# Side-chain changes in a minibinder for the propionyl-CoA carboxylase regulator

The binder covers a surface of short helices and connecting loops on the propionyl-CoA carboxylase regulator of Mycobacteriaceae. This surface is largely polar, mixing charged side chains with threonines and a few nonpolar and aromatic groups.

Target sequence: MRNTRREWDRTVTIDENAIQMRLGANIKACREKLGLAQTTLGERSGIHRTYINQLENGHKNLTVVVLSRLADALGTTPSALTKGILNEEPQDSDTDATG

Starting binder, 89 residues: SQYGGMYYEYNPEYELDELLEEVKNGNVDKDTIDNLAETMKKLAEKGKAKEGMKKLKKYVSKKDIMKIFKKMDKKTLKLYKKIYKELNQ

Modelled complex:
């Protein structure tokens, strides 16, 4: 049996609203970079425009299938769209050693 | 549940009706303008430009109509400016 001291004690808080907001923002940024209206993304993906508007504003918890349809319509991948959706800050130079 | 029920076959006539319900509720942001411009282009392609413009004019302010026109390609814009002028006579 492996020793898992303290590795399992660290709990990443899953903030569903923040994840949905970040994923929606990533999808919106990708769409806007391509110059696409939401209605065009809807036509390409087969997803209702109103649903796309709601998900871009962080009000939907997407299924993997919906995410995949959106990624395909945007010419990208689910991996790219989900980048950074957990609120894990990169370390910076301002971090002191624990005393 | 997020499972099912969000798929559709695109129809610009129904899309316009949905967008105009959002306008009635005071939701005219940049995405709404972009979506209206694209939907009006699709209506023109289906030969429904005049019907679309009549609905747009009923619910959307002149200021926002001009914003929509700024998003249109030259061919679509020429068509809708002609229709808009005719409807305002």
């Amino acid at each position: 049996m492996r020793n898992t001291r303290r590795e399992w004690d660290r709990t990443v808080t899953i903030d569903e609203n923040a994840i949905q907001m970040r994923l929606g923002a990533n999808i919106k940024a990708c769409r806007e970079k391509l110059g696409l209206a939401q209605t065009t993304l809807g036509e390409r993906s087969g997803i209702h425009r109103t649903y796309i508007n709601q998900l871009e504003n962080g009000h939907k918890n997407l299924t993997v299938v919906v995410l995949s349809r959106l990624a395909d319509a945007l010419g990208t991948t689910p991996s790219a769209l989900t980048k950074g959706i957990l609120n894990e800050e990169p370390q910076d130079s301002d971090t002191d050693a624990t005393g | 549940s997020q499972y099912g029920g969000m798929y559709y076959e695109y129809n610009p006539e129904y899309e316009l009706d949905e967008l105009l319900e959002e306008v009635k509720n005071g939701n005219v942001d940049k995405d709404t303008i972009d979506n209206l411009a694209e939907t009006m282009k699709k209506l023109a392609e289906k030969g429904k430009a005049k019907e679309g413009m009549k609905k747009l004019k009923k619910y959307v302010s002149k200021k926002d109509i001009m914003k929509i026109f700024k998003k249109m390609d030259k061919k679509t814009l020429k068509l809708y400016k002609k229709i808009y002028k005719e409807l305002n006579q």

Nothing here is measured: all structures and all effects on binding are computed.

The binder lays its N-terminal loop along target G46, I47 and H48, while its first two helices face target Q38, T39 and R49. Each trial alters the parent, the best design so far, and is compared with it. All changes are to the binder.

## Trial 1

Binding after Q2N, M6G, Y10M and E15D is predicted to be far weaker. The variant has no reliable placement on the target. In the parent, loop residues M6 and Y10 lie against target Y51 and E43 respectively, and E15 in helix 1 engages target T39 and R49. Q2 has no lasting contact. Glycine removes a packing side chain and may loosen the loop, but the four effects cannot be separated.

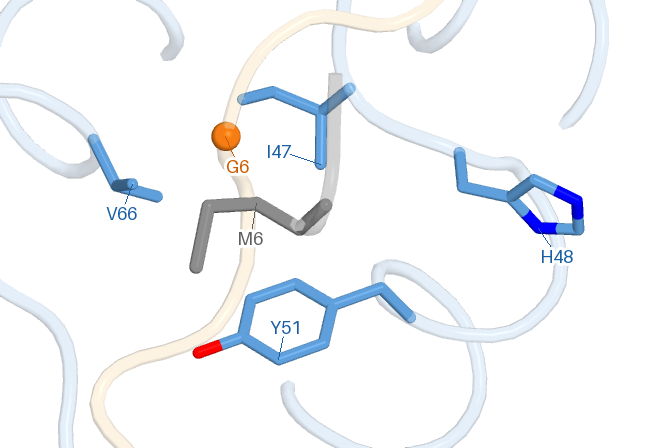
M6G near target H48, Y51 and V66, with the old side chain gray, the new one orange and target residues blue. Here and below, any dashes link polar atoms that lie close in one sampled model; the text goes by what most predictions agree on, which may be fewer bonds.

## Trial 2

The variant with G5E, M6E and Y14E is predicted to be an improvement, and becomes the parent. E6 keeps methionine's main-chain hydrogen bond to target H48 and its packing on Y51, and also reaches V66. Neither E5 in the loop nor E14 in helix 1 holds a steady contact in this structure. Added negative charge may suit a surface bearing target R49 and R69, although no single change can be credited.

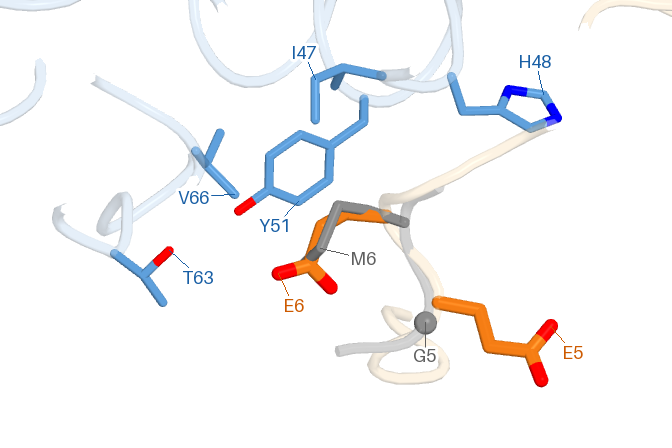
M6E and G5E beside target H48, Y51, T63 and V66.

## Trial 3

With E6I, E15R and K42R, the binder is expected to hold the target much more loosely. No dependable pose emerges. E15R puts a positive charge where an acid pairs with target R49, making repulsion a plausible cause. E6I also removes a loop acid, while K42R in helix 2 retains the charge that pairs with target E43.

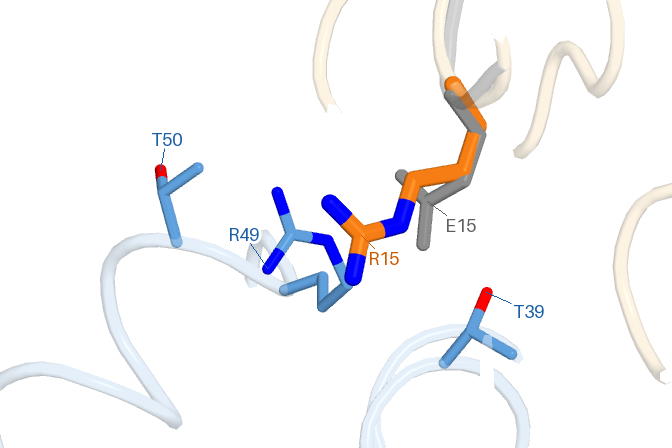
E15R, overlaid on the parent's pose, with target T39, R49 and T50.

## Trial 4

Predicted binding after Y10I, L19A, E22R and D34E is far weaker. The model cannot place this variant with confidence. In the parent's helix 1, L19 rests against target R49 and E22 forms a salt bridge with it, so shrinking one and reversing the other's charge probably undermines that site. Y10I also replaces the ring lying on target E43, whereas D34 only grazes target A37.

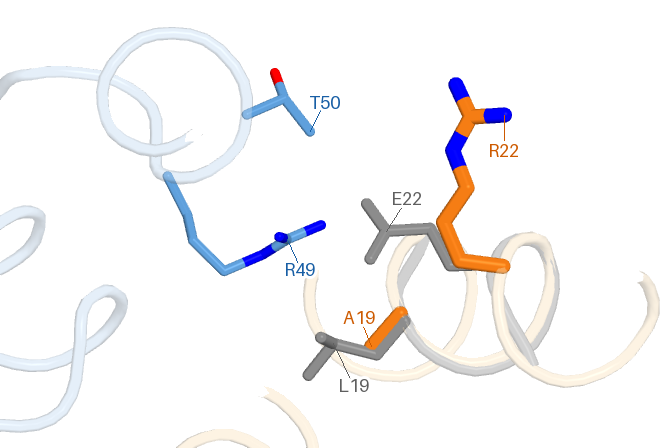
E22R and L19A, overlaid on the parent's pose, near target R49 and T50.

## Trial 5

For E15D, E18S, K57R and K85E together, the computed verdict is beneficial, and all four are carried forward. The shorter D15 retains the hydrogen bond to target T39 and the salt bridge to R49, though it and binder N35 stop packing on T39. S18 bonds to target R49, where E18 bonded to H48. Positions 57 and 85, in later helices, have no stable contacts.

In the loop, binder Y3 now meets target H48, and E5 gains hydrogen bonds to target T63. The benefit may come from this adjusted fit. E15D, also present in trial 1, is evidently tolerated in this setting.

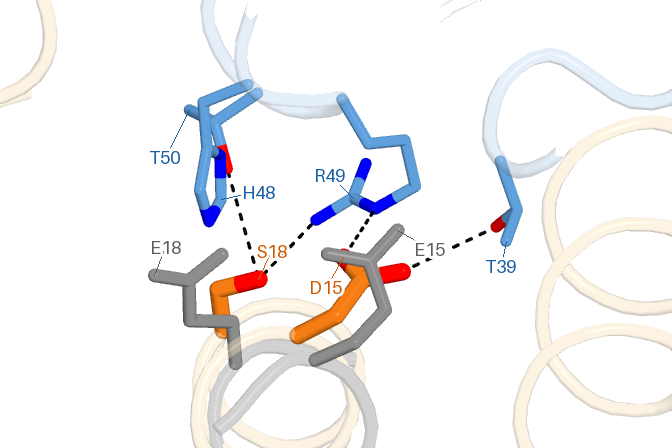
E15D and E18S among target T39, H48, R49 and T50.

## Trial 6

With E5A, Y7V, Y8W and K42A, the modelled association is much looser. E5 hydrogen-bonds to target Y51, T63 and R69, whereas alanine merely touches Y51. V7 largely withdraws from target G46, A42 loses the salt bridge to target E43, and binder Y3 leaves H48. W8 keeps the backbone bond to G46 and covers more of the target, but this apparently cannot offset the losses.

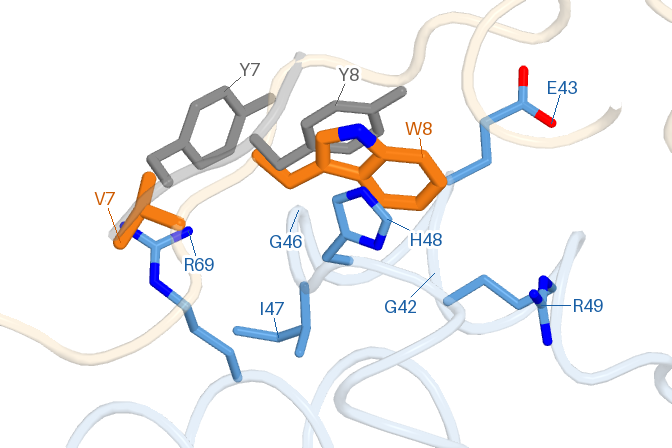
Y8W and Y7V along target G46, I47, H48 and R49.

## Trial 7

Binding after Y10M alone is predicted to be far weaker. The parent's loop tyrosine lies across target T39 and E43, and with methionine no convincing pose remains. A broad, rigid ring probably covers this patch better than a flexible chain. The same change may have contributed to the result of trial 1.

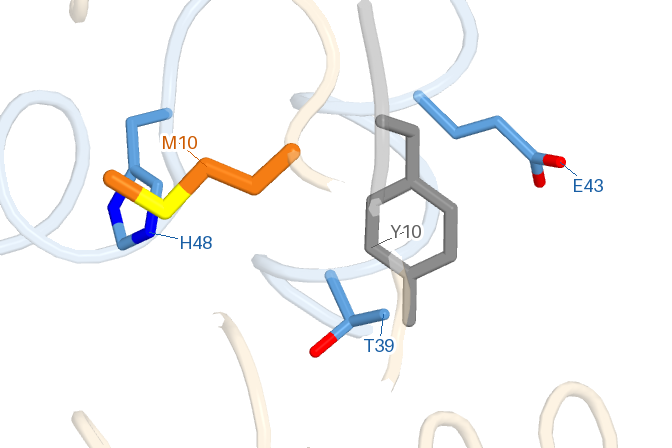
Y10M, overlaid on the parent's pose, beside target T39, E43 and H48.

## Trial 8

The E38F variant is predicted to be strongly detrimental. In helix 2, E38 packs against target T39 and hydrogen-bonds to T40. Phenylalanine touches both threonines but cannot form that bond. The hydrogen bond between binder T39 and target T39 also disappears, as does the packing of binder K42 on target E43. The site seems to need a polar partner more than added bulk.

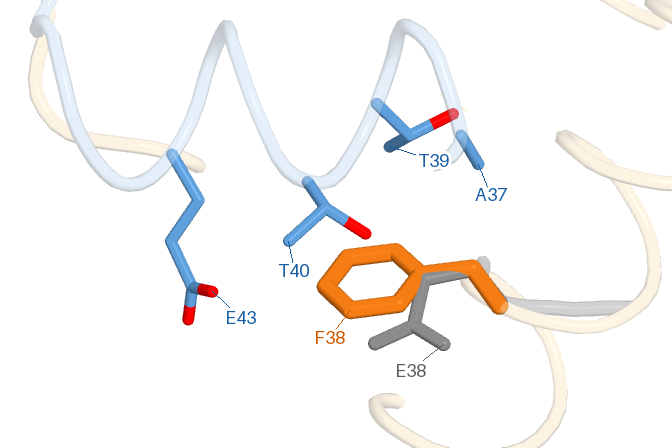
E38F facing target A37, T39, T40 and E43.

## Trial 9

With N35S, the binder is expected to associate far more loosely. Its position on the target becomes uncertain. N35, in helix 2, hydrogen-bonds to the target backbone at Q38 and T39 and to the Q38 side chain, and packs against R49. Serine is also polar, but is probably too short to replace an amide that both donates and accepts hydrogen bonds.

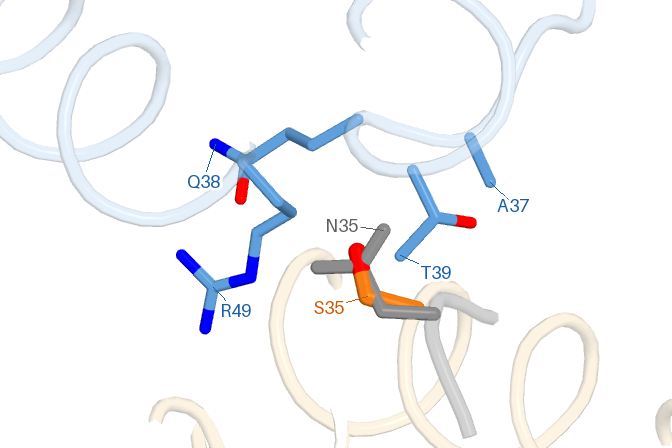
N35S next to target Q38, T39 and R49.

## Trial 10

Computed binding after E6R is far weaker. In the current parent, E6 only brushes target G46 and R69, and arginine does the same. Its neighbour E5, however, loses a hydrogen bond to the backbone of target T63. Positive charge near target R69 may unsettle the loop, though the direct contacts explain little of so large an effect.

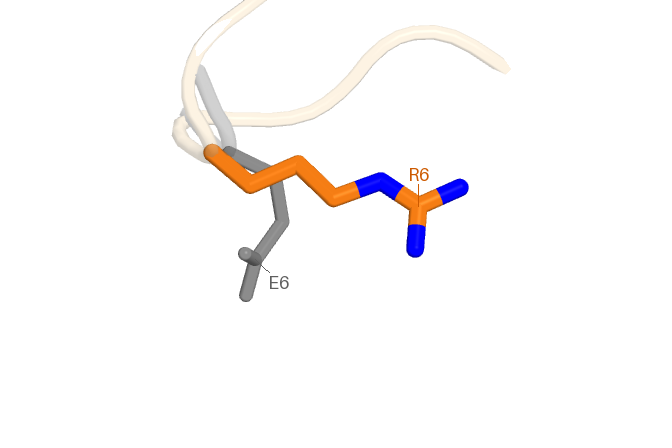
E6R, with no target residue close enough to be drawn.

## Trial 11

For S18P, E22M and E51K, the prediction is a large loss. No trustworthy complex is obtained. S18 and E22 both bond to target R49, and their replacements offer neither hydroxyl nor charge. Proline may also distort helix 1. Binder E51, in helix 3, has no persistent contact to lose.

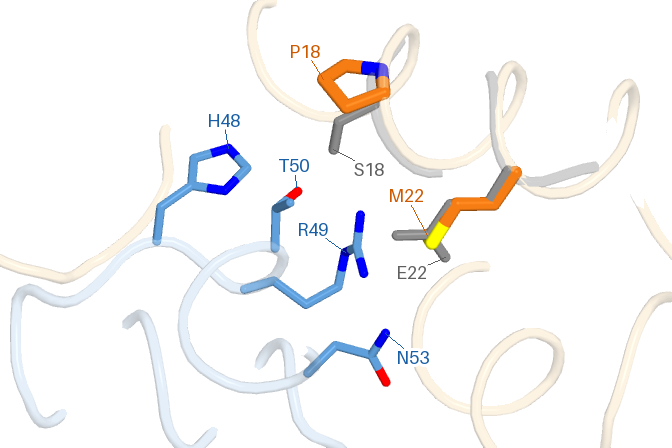
E22M and S18P, overlaid on the parent's pose, near target H48, R49 and N53.

## Trial 12

With Y7H, Y8F and E38D, the modelled grip on the target is much looser. H7 leaves target G46. F8 touches G46 but lacks tyrosine's backbone bond to it and its packing on I47 and H48. Binder Y3 and E5 also lose contact with target H48 and Y51 respectively. Since D38 hydrogen-bonds to both target T39 and T40, the loop is the likelier source of the loss.

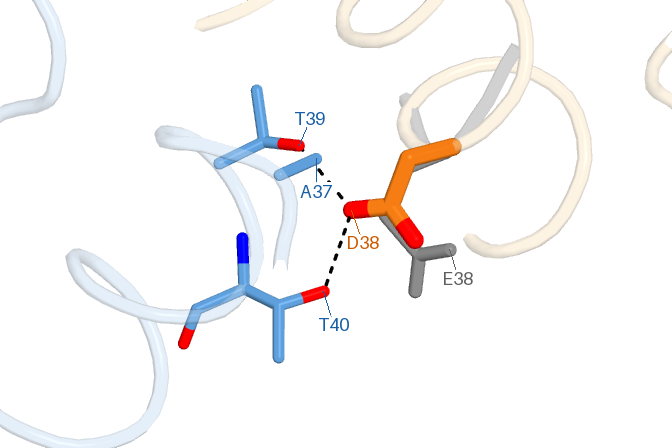
E38D beside target A37, T39 and T40.

## Trial 13

Binding after E5R, S18N, E38M and K42D is predicted to be far weaker. The binder adopts a different pose. R5 keeps none of glutamate's contacts, N18 moves from target R49 to Q54, and M38 loses the bond to target T40. D42 pairs with target R49 instead of E43. The two charge reversals may drive the shift, and the new salt bridge does not compensate.

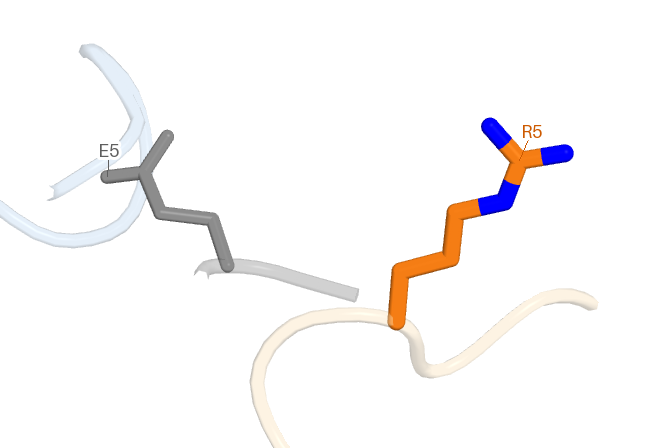
E5R, with the parent overlaid on the variant's pose and no target residue near enough to draw.

## Trial 14

The computed verdict on E5Q, E6D, Y7N and E38Q is strongly detrimental. D6 gains a salt bridge to target R69, but Q5 loses the bonds to target Y51 and T63. N7 leaves target G46, binder Y8 trades its backbone bond to G46 for packing, and Q38 no longer bonds to target T40. Neutral amides appear to be poor substitutes for the two glutamates, although neither is tested alone.

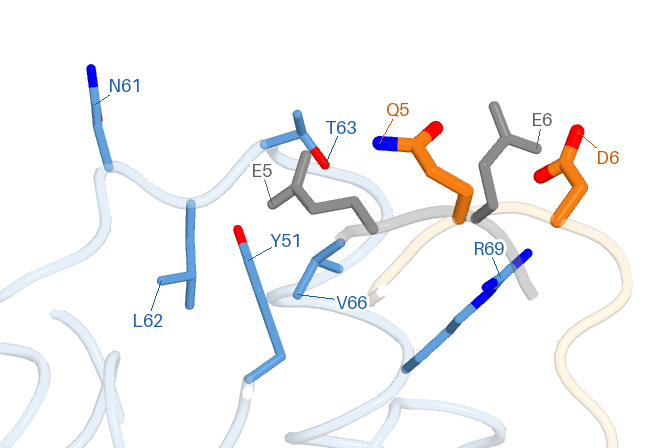
E5Q and E6D near target Y51, T63, V66 and R69.

## Trial 15

With S1L, G4W, Y8L and D15Y, the binder is expected to bind much more loosely. It finds no well-defined site. S1 and G4 scarcely reach the target in the parent, so the clearer liabilities are removing the Y8 ring from target I47 and H48 and replacing D15, a salt-bridge partner of target R49, with a bulky neutral residue.

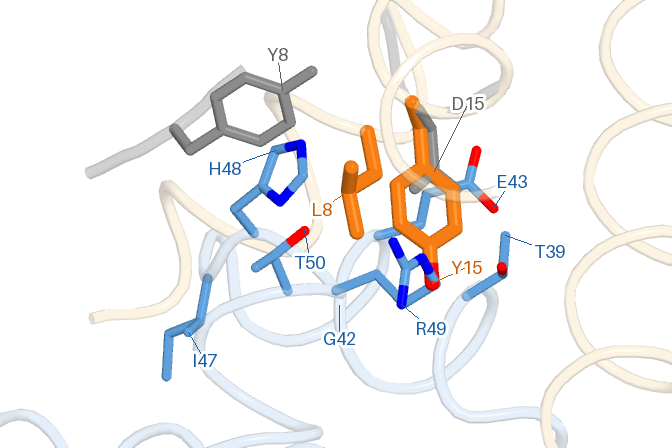
D15Y and Y8L, overlaid on the parent's pose, with target T39, I47, H48 and R49.

## Trial 16

Binding after D34P is predicted to be stronger, and the change is kept. Both side chains only skim target A37, but binder D29 gains a hydrogen bond to target N53. Proline often disrupts helices, yet here it may adjust helix 2 and the preceding loop favorably. Its own contacts do not explain the gain.

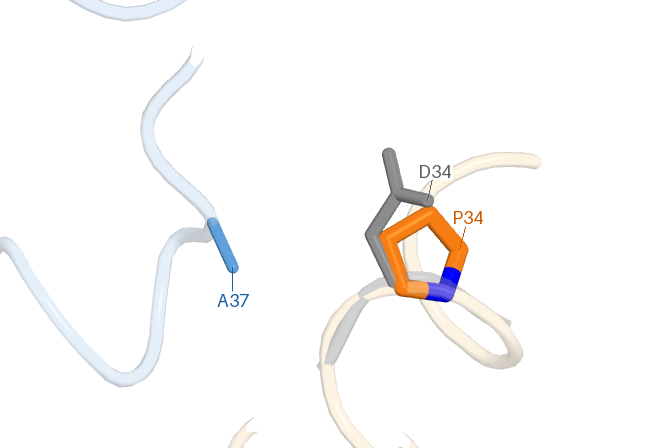
D34P beside target A37.

## Trial 17

For E14M, L19E and E22L, the predicted effect is severely detrimental. The pose is left unresolved. In this parent, E14 hydrogen-bonds to target H48, which methionine is poorly suited to do. The other two changes swap the nonpolar and acidic partners of target R49, suggesting that their arrangement matters as well as their presence.

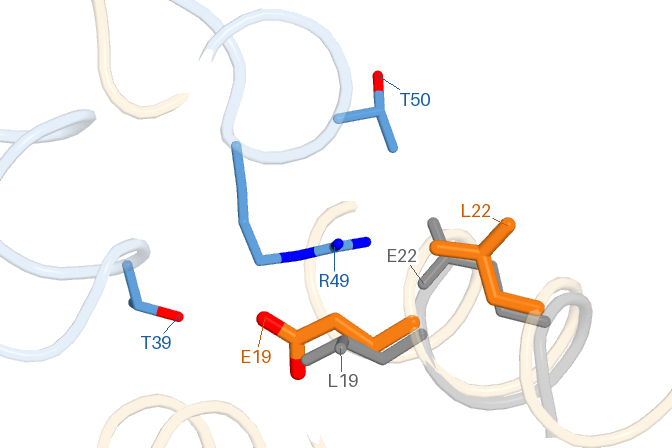
E22L and L19E, overlaid on the parent's pose, near target T39, R49 and T50.

## What the target asks of a binder

The best design is that of trial 16, carrying G5E, M6E, Y14E, E15D, E18S, D34P, K57R and K85E. It has a confidently modelled interface and is predicted to bind far better than the starting design.

Final sequence: SQYGEEYYEYNPEEDLDSLLEEVKNGNVDKDTIPNLAETMKKLAEKGKAKEGMKKLRKYVSKKDIMKIFKKMDKKTLKLYKKIYEELNQ

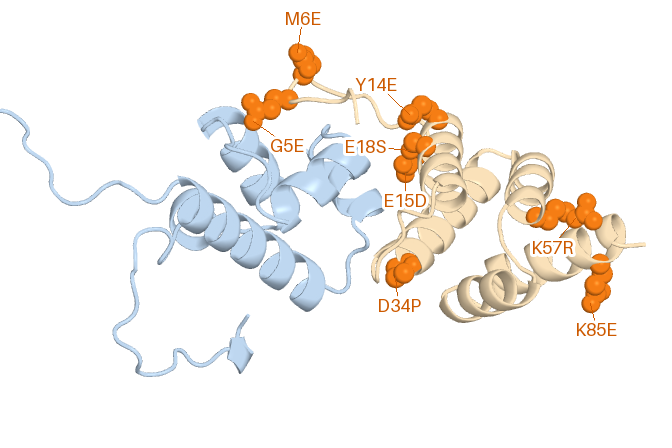
The final complex, with the target pale blue, the binder pale orange and side chains that differ from the start as orange spheres.

Along the binder's loop, the predictions favor glutamate at 5 for target Y51 and T63, an acid at 6, and tyrosines at 7, 8 and 10. Y7 and Y8 cover target G46 to H48, and Y10 covers T39 and E43. In helix 1, they favor surrounding target R49 with acids at 15 and 22, serine at 18 and leucine at 19, while E14 meets target H48. In helix 2, they favor asparagine at 35 for the target backbone at Q38 and T39, an acid at 38 for T40, lysine at 42 for E43, and proline at 34. Binder D31 pairs with target K28 and R31 but is never varied.

Single changes give the firmest warnings: methionine at 10, serine at 35, phenylalanine at 38 and arginine at 6 each sharply weaken predicted binding. Grouped changes also argue against positive charge facing target R49, and against trading established hydrogen bonds for extra hydrophobic contact.